Interviewer: The target is RimI, the bacterial ribosomal protein S18 acetylase.
Target sequence: MEIRLLRPDDANMYWDLRLEALSNNPEAFATSYEEAMSKEDPVREVSKRLADPDSFTFGAIWDDEIVGMMTLVTQETNKLKHAAHLIGVYVSPVVRNKGVGSQLLEKTIEKAKEEGYIEKINLSVVTSNESAIRLYEKAGFYTWGVEEKALKMHGDYYDEKHMTLDISDE
Starting nanobody, numbered like the target straight along the chain: QVQLQESGGGLVQAGGSLRLSCAGSGRLSNFFILAWFRQAPGKEREFVSSILTLDGTTVYRDSVKGRFTIARDNAANAVYLQMNSLKPEDTAVYYCAAILRGSSQYYWGQGTQVTVSS

Predicted structure:
């Protein structure tokens, strides 16, 4: 298994995993599965996003498939560029309990440190996702807020934890 | 080159049931996603339901949840759509679709007409 930064040529494999993720964890993504299944040229859109200099998507590659993903989004505005956001986190059940989530997170944090200007990483996670919360806490993320009714989906509400990792060397 | 063929469509009264079947020229279990779409006259084709072959996870369009059930039968090499409590709004041509891993292209069947009379 290899963990690496995804490139535009990985767009097909990424899209496969994105559809799986939307099927299994719809509350973790803003785009609905129905919308995703109806897109005319989703691979082209993904290819463009993978080429975007303000985002870094890591994939876990197993048997020429992506089985886990995690995206670090940076900001160009001077007042905001010290903070990055972690989004699009998913690990396929086929590799559950094999440390894939930890390895992806480690690589993503390493990338954030290499950029030099990033001082913290922010994320949001639904409170019911206990395994993801434990993963983030083990990496040093702390909760600074709980947003009640952060998401509304199919008439149900989901609360979110807002978490931060400080990556300054001080 | 995979060919899909739907069957089981027809005319039914509102409140009735139909079961659609989709057969493939190759093993349907080799696909990543098997799905049903529908298209009413003058409207765009819309998603109805899907099943992931990896773990059997199903997804439904909100308007059909609780009324429609997607299922696959590997022994029969088929995917089904059980449609209960049918409404006139369900009138459409229903298409079976299959998606291979690593492909952006859907493989489509020819469609089967479902007509729900009031």
């Amino acid at each position: 298994m290899e963990i690496r930064l995804l490139r535009p040529d990985d767009a097909n494999m990424y899209w496969d995993l994105r559809l799986e993720a939307l099927s299994n964890n719809p509350e973790a993504f803003a785009t609905s599965y129905e919308e995703a299944m109806s897109k005319e040229d989703p691979v082209r859109e993904v290819s463009k996003r993978l080429a975007d200099p303000d985002s870094f998507t890591f994939g876990a590659i197993w048997d020429d498939e992506i089985v886990g993903m995690m995206t670090l989004v940076t900001q160009e505005t001077n007042k905001l560029k010290h903070a990055a956001h972690l989004i699009g986190v998913y690990v396929s059940p086929v590799v559950r309990n094999k440390g894939v989530g930890s390895q992806l997170l480690e690589k993503t944090i390493e990338k954030a440190k290499e950029e030099g200007y990033i001082e913290k990483i922010n994320l949001s996670v639904v409170t019911s996702n206990e395994s993801a919360i434990r993963l983030y806490e083990k990496a040093g993320f702390y909760t600074w807020g709980v947003e009640e009714k952060a998401l509304k989906m199919h008439g149900d509400y989901y609360d979110e934890k807002h978490m931060t990792l400080d990556i300054s060397d001080e | 080159q995979v060919q899909l063929q739907e069957s089981g469509g027809g005319l039914v009264q509102a409140g009735g049931s139909l079961r659609l079947s989709c057969a493939g020229s190759g093993r349907l279990s080799n696909f990543f996603i098997l799905a049903w779409f529908r298209q009413a006259p003058g409207k765009e084709r819309e998603f109805v339901s899907s099943i992931l072959t990896l773990d059997g996870t199903t997804v439904y369009r909100d308007s059909v949840k609780g009324r429609f059930t997607i299922a696959r039968d590997n022994a029969a090499n088929a995917v089904y759509l059980q449609m209960n409590s049918l409404k006139p709004e369900d009138t459409a041509v229903y298409y079976c679709a299959a998606i291979l891993r690593g492909s952006s292209q859907y493989y489509w069947g020819q469609g089967t007409q479902v007509t729900v009379s009031s």
Every structure here is modelled, and whether a swap helps, hurts or leaves binding alone is likewise a computed judgement, not a measurement. The first round is D55N/I99K. D55, in CDR2, only grazes the target's N24, while I99, in CDR3, packs against the target's M37. Real talk, is D55N/I99K bad news for predicted binding?

Designer: No, good news: predicted binding rises, and the double swap becomes the template. N55 now hydrogen-bonds to N24, and K99 forms a salt bridge with the target's D16. A positive charge facing an acidic residue is a plausible reason, but the two swaps arrive together, so neither gets sole credit.

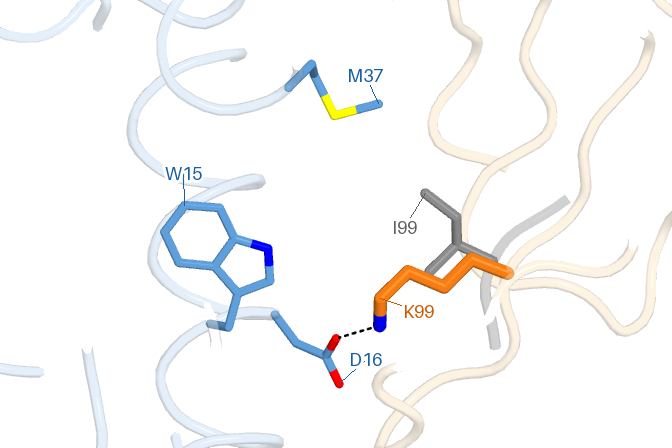
Close-up of I99K near target residues W15, D16 and M37, with the old side chain gray, the new one orange and the target blue. In every panel, a dashed line is a polar contact in that particular model; the discussion ignores those that don't recur across predictions.

Interviewer: Next is S104A, in CDR3. S104 packs against the target's V43, and its backbone hydrogen-bonds to N12. Could you give me your best estimate of whether S104A strengthens, weakens or preserves binding?

Designer: Preserves it, by this computed estimate, so the template stays. A104 keeps the V43 contact but loses the backbone bond to N12. Probably the small, nonpolar alanine suits V43 well enough to offset that.

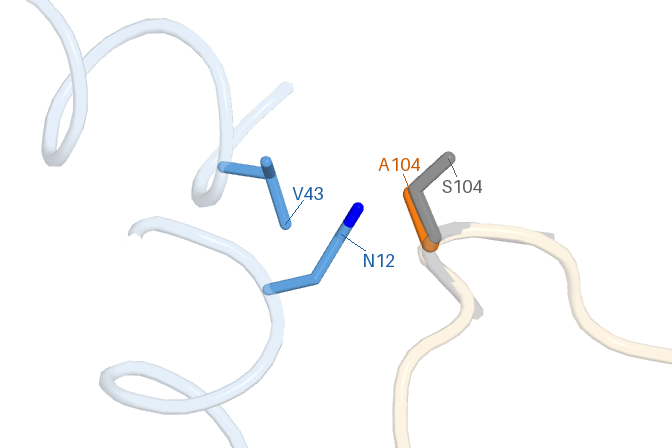
Close-up of S104A near target residues N12 and V43.

Interviewer: Now F32H/L52S. F32, in CDR1, packs on the target's D16; L52, in CDR2, packs on E20 and S23. If F32H/L52S were made, would you call the result a stronger or weaker binder?

Designer: Neither; it is predicted to be comparable to before, and the template holds. H32 stays against D16, while S52 is too short to keep a steady contact. Elsewhere, the binder's Y106 regains a hydrogen bond to the backbone of M37, which may make up for the lost leucine contact.

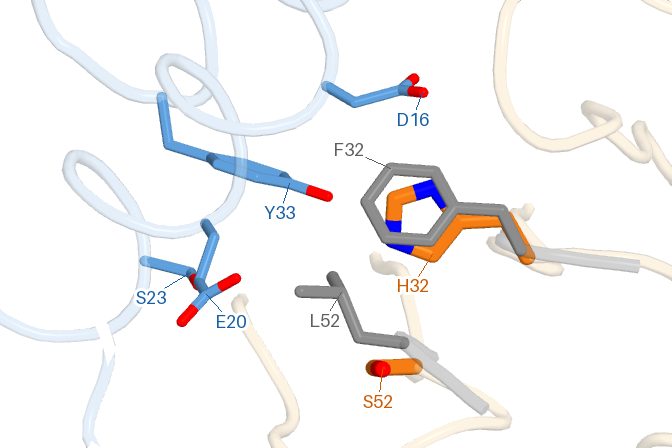
Close-up of F32H and L52S near target residues D16, E20, S23 and Y33.

Interviewer: A bigger set: F32Q/T57S/G102R/Y106P. In the template, F32 packs on D16, T57 in CDR2 packs on S23 and hydrogen-bonds to N24, G102 in CDR3 gives D16 a backbone hydrogen bond, and Y106 in CDR3 packs on M37. In terms of binding, is this variant an improvement or a regression over the running best?

Designer: A regression, by prediction, so the template stays. There are gains: Q32's side chain bonds to the backbone of D16, and R102 reaches M13 and D64 while keeping its backbone bond to D16. But S57 bonds only to S23, giving up N24, and P106 loses M37 altogether. Losing that ring is a plausible cost, though four swaps together can't be untangled.

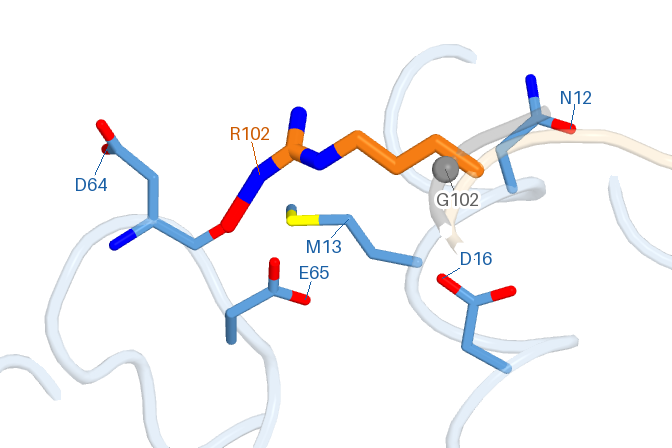
Close-up of G102R near target residues N12, M13, D16, D64 and E65.

Interviewer: Then I33L/R101K. I33, in CDR1, packs on the target's L19; R101, in CDR3, packs on E65 and forms a salt bridge with it. When comparing with the running best, could you tell me if the I33L/R101K version has improved binding?

Designer: No, predicted binding is on a par, and the template doesn't move. K101 keeps the salt bridge to E65, as expected when one positive residue replaces another. L33 touches L19, Y33 and M37 only lightly, but it is still a greasy side chain of the same size, which may be why little changes.

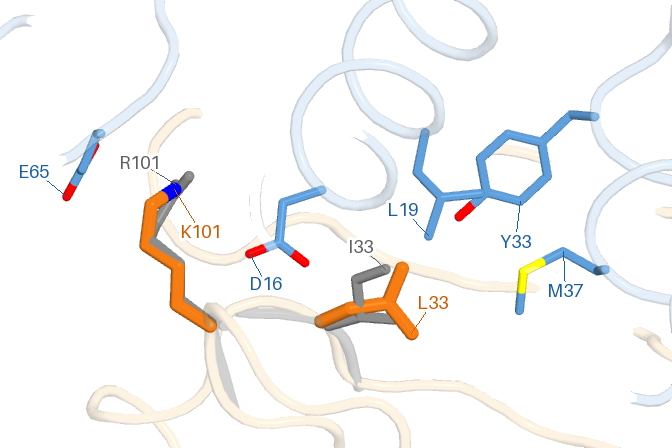
Close-up of I33L and R101K near target residues D16, L19, Y33, M37 and E65.

Interviewer: Next, F32Q/S103T/S104A/Q105E. F32 packs on D16, S103 just brushes N12, S104 packs on V43 with a backbone bond to N12, and Q105 has no steady contact; the last three sit in CDR3. Tell me whether this variant gains or loses affinity for the target.

Designer: It gains affinity, by prediction, and all four swaps join the template. Q32 hydrogen-bonds to the backbone of D16 and still packs there. T103 and A104 make only light contacts, and E105 makes none. The binder's R101 shifts its packing from E65 to D16. Polar Q32 beside D16 is a reasonable suspect, but no variant isolates it. S104A alone made no difference earlier.

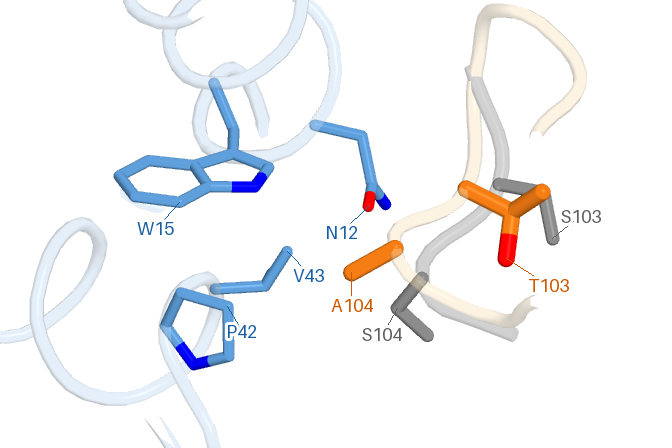
Close-up of S103T and S104A near target residues N12, W15, P42 and V43.

Interviewer: Now L52Y/G102V. L52 packs on E20, and G102's backbone bonds to D16. Real talk, is L52Y/G102V bad news for predicted binding?

Designer: Yes, predicted binding suffers badly, and the template stays. The model can't settle on how this variant would sit against the target, so there are no new contacts to read. Both swaps add bulk, which may not fit, but which one does the harm is unknown.

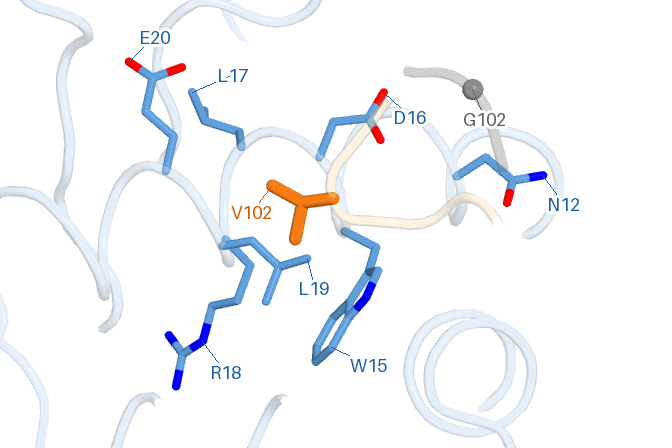
Close-up of G102V, laid onto the earlier design's pose, near target residues N12, W15, D16, L17, R18, L19 and E20.

Interviewer: A single swap, Y106F. Y106 packs on M37. Could you give me your best estimate of whether Y106F strengthens, weakens or preserves binding?

Designer: Strengthens, by this computed estimate, and F106 enters the template. The ring still packs on M37, now without its hydroxyl. As the only change, it earns the credit: a fully nonpolar ring probably suits greasy M37 better.

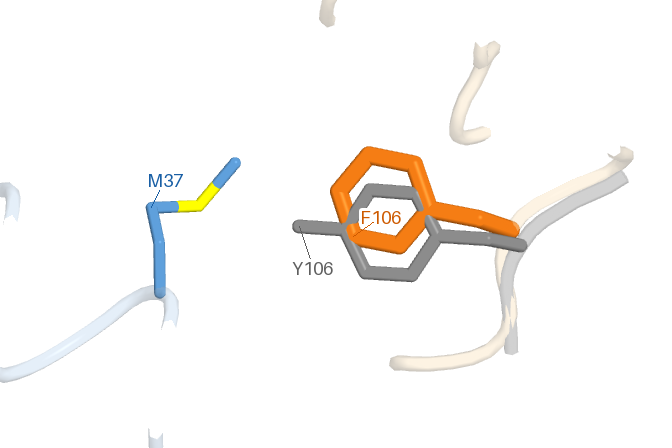
Close-up of Y106F near target residue M37.

Interviewer: Next, S50I/V59T, both in CDR2. S50 packs on the target's Y33 and hydrogen-bonds to it; V59 packs on S23 and Y33. If S50I/V59T were made, would you call the result a stronger or weaker binder?

Designer: Weaker, by a wide predicted margin, so the template stays. I50 still packs on Y33 but can't make the hydrogen bond. T59 gains one to S23 and keeps Y33. The bond lost at position 50 is the likelier harm, though the pair isn't separated.

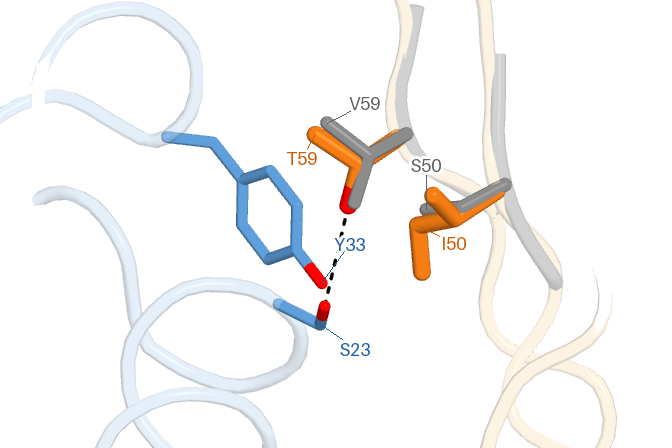
Close-up of S50I and V59T near target residues S23 and Y33.

Interviewer: Back to two familiar positions with L52R/G102F. L52 packs on E20, and G102 offers its backbone bond to D16. In terms of binding, is L52R/G102F an improvement or a regression over the running best?

Designer: A regression, and a large one by prediction; the template is unchanged. R52 still packs on E20, and F102 keeps the backbone bond while adding M13. Yet Q32 loses its bond to D16, I33 loses L19 and F37 loses M37. Perhaps the added bulk shifts the binder, but either swap could be responsible.

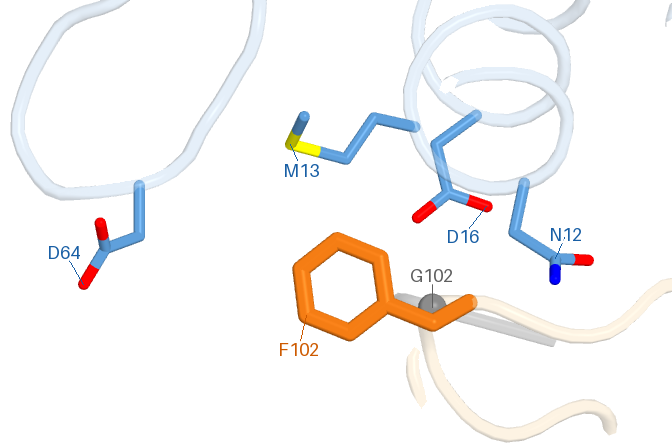
Close-up of G102F near target residues N12, M13, D16 and D64.

Interviewer: T53V, in CDR2. T53 has no steady contact with the target. When comparing with the running best, could you tell me if T53V has improved binding?

Designer: No, predicted binding is on a par, and the template stays. V53 makes no steady contact either, so a neutral result is unsurprising.

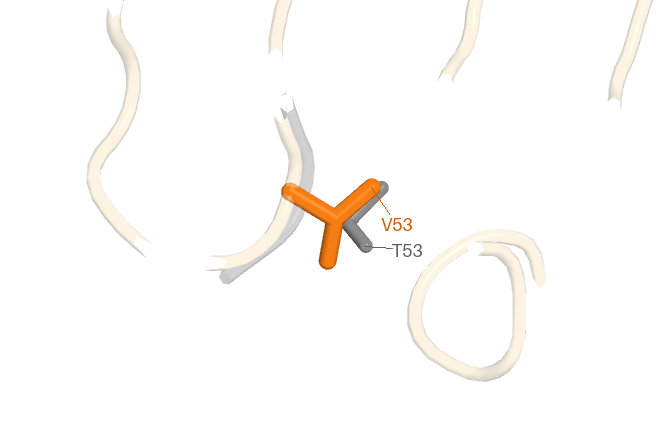
Close-up of T53V, with no target residue near enough to be drawn.

Interviewer: Then T103R/E105D in CDR3. T103 lightly touches N12 and D16; E105 touches nothing steadily. Tell me whether this variant gains or loses affinity for the target.

Designer: Neither; predicted affinity is unchanged, and so is the template. R103 brushes the same two residues, and D105 stays out of contact. The new positive charge forms no salt bridge with D16, which may be why it brings no gain.

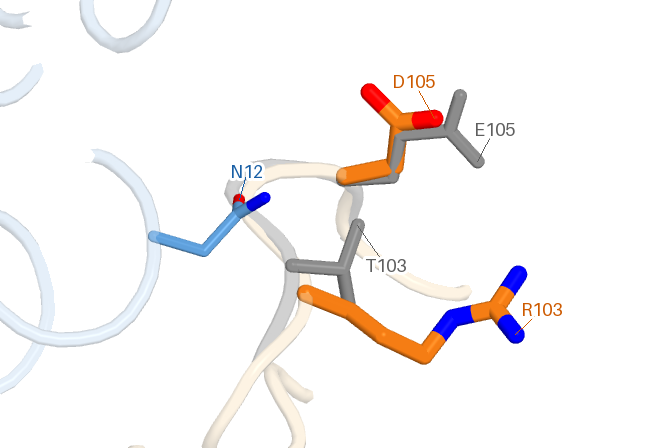
Close-up of T103R and E105D near target residue N12.

Interviewer: Four at once: Q32P/S50G/L54I/T57V. Q32 bonds to the backbone of D16 and packs there, S50 packs on and bonds to Y33, L54 in CDR2 packs on V94, and T57 packs on S23 and bonds to N24. Real talk, is this set bad news for predicted binding?

Designer: Yes, predicted binding suffers severely, and the template stays. P32 and G50 lose their contacts entirely, and V57 keeps S23 but not the bond to N24. I54 still packs on V94, so it looks the least suspect. Three side chains that could hydrogen-bond are gone, a likely reason, with the blame shared.

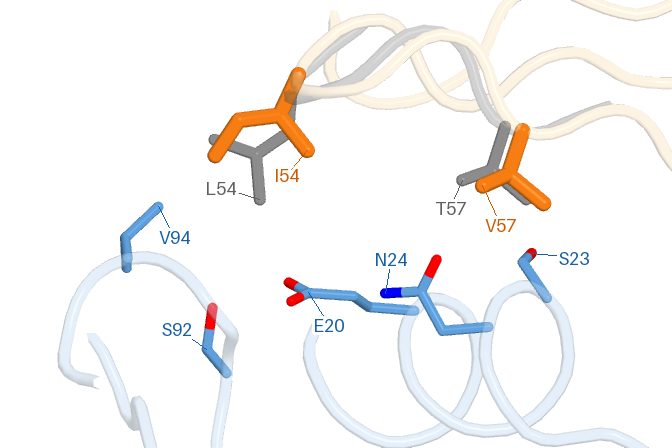
Close-up of L54I and T57V near target residues E20, S23, N24, S92 and V94.

Interviewer: Now L54R/V59L. L54 packs on V94, and V59 packs on S23 and Y33. Could you give me your best estimate of whether L54R/V59L strengthens, weakens or preserves binding?

Designer: Weakens, by this computed estimate, so the template stays. R54 forms a salt bridge with E65 but gives up V94, while L59 holds both of its neighbours. The new charge pair apparently doesn't repay the lost greasy contact, though V59L can't be cleared.

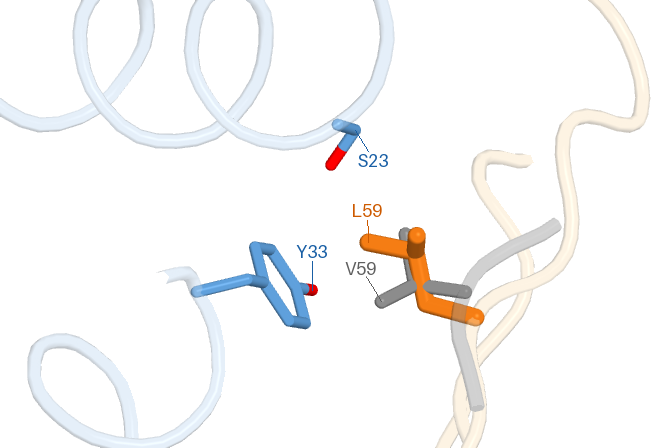
Close-up of V59L near target residues S23 and Y33.

Interviewer: And L52G/T57S. L52 packs on E20; T57 packs on S23 and bonds to N24. If L52G/T57S were made, would you call the result a stronger or weaker binder?

Designer: Weaker, by prediction, and the template is kept. G52 has no side chain to reach E20, and S57 bonds to S23 instead of N24. L54 also loses V94. Lost side-chain contact is the likely theme, with neither swap singled out.

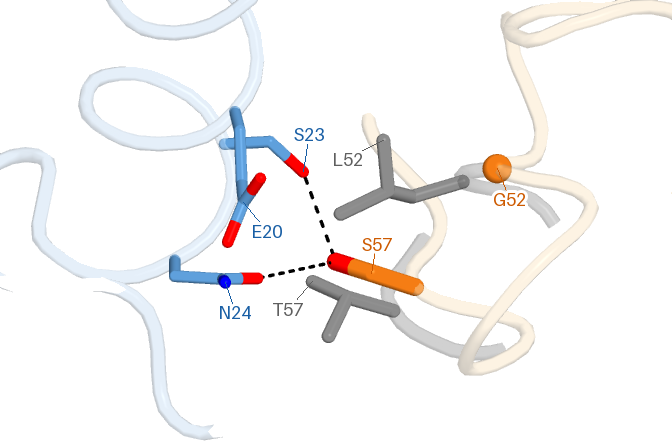
Close-up of L52G and T57S near target residues E20, S23 and N24.

Interviewer: So which design stands at the end?

Designer: The template set by Y106F, which also carries D55N, I99K, F32Q, S103T, S104A and Q105E. It is predicted to bind far better than the start.
Best design: QVQLQESGGGLVQAGGSLRLSCAGSGRLSNFQILAWFRQAPGKEREFVSSILTLNGTTVYRDSVKGRFTIARDNAANAVYLQMNSLKPEDTAVYYCAAKLRGTAEFYWGQGTQVTVSS

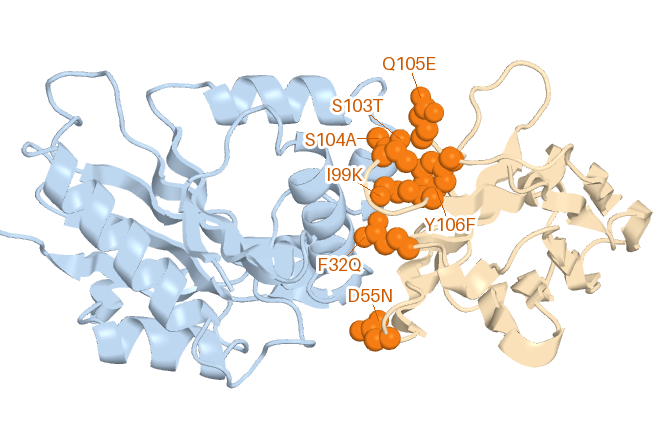
The whole complex, target pale blue and binder pale orange, with side chains that differ from the start as orange spheres.

Interviewer: What does this target want from a binder?

Designer: The predictions favor a greasy patch ringed by polar and charged contacts. Around the target's M37, they favor an aromatic at position 106, phenylalanine over tyrosine. F37 and F47 also pack there but are never varied. Position 33 wants a greasy residue near L19, and leucine does about as well as isoleucine.

Against the acidic D16, E20 and E65, a positive residue suits 101, lysine or arginine, and K99 pairs with D16 in the design that wins out. Glutamine at 32 fits beside D16, though its share of the gain is unproven. R61 pairs with E34, untested.

In CDR2, keep S50 for Y33 and T57 for S23 and N24; every set that changes either is predicted to be weaker, though always with other swaps. N55 adds a bond to N24. Leucine at 54 suits V94, and isoleucine keeps that contact. At 52, leucine is the safe choice, although serine is tolerated once.

Avoid side chains at 102: valine, phenylalanine and arginine all appear in weaker variants, never alone. Positions 53, 103 and 105 tolerate change, so they offer little to gain.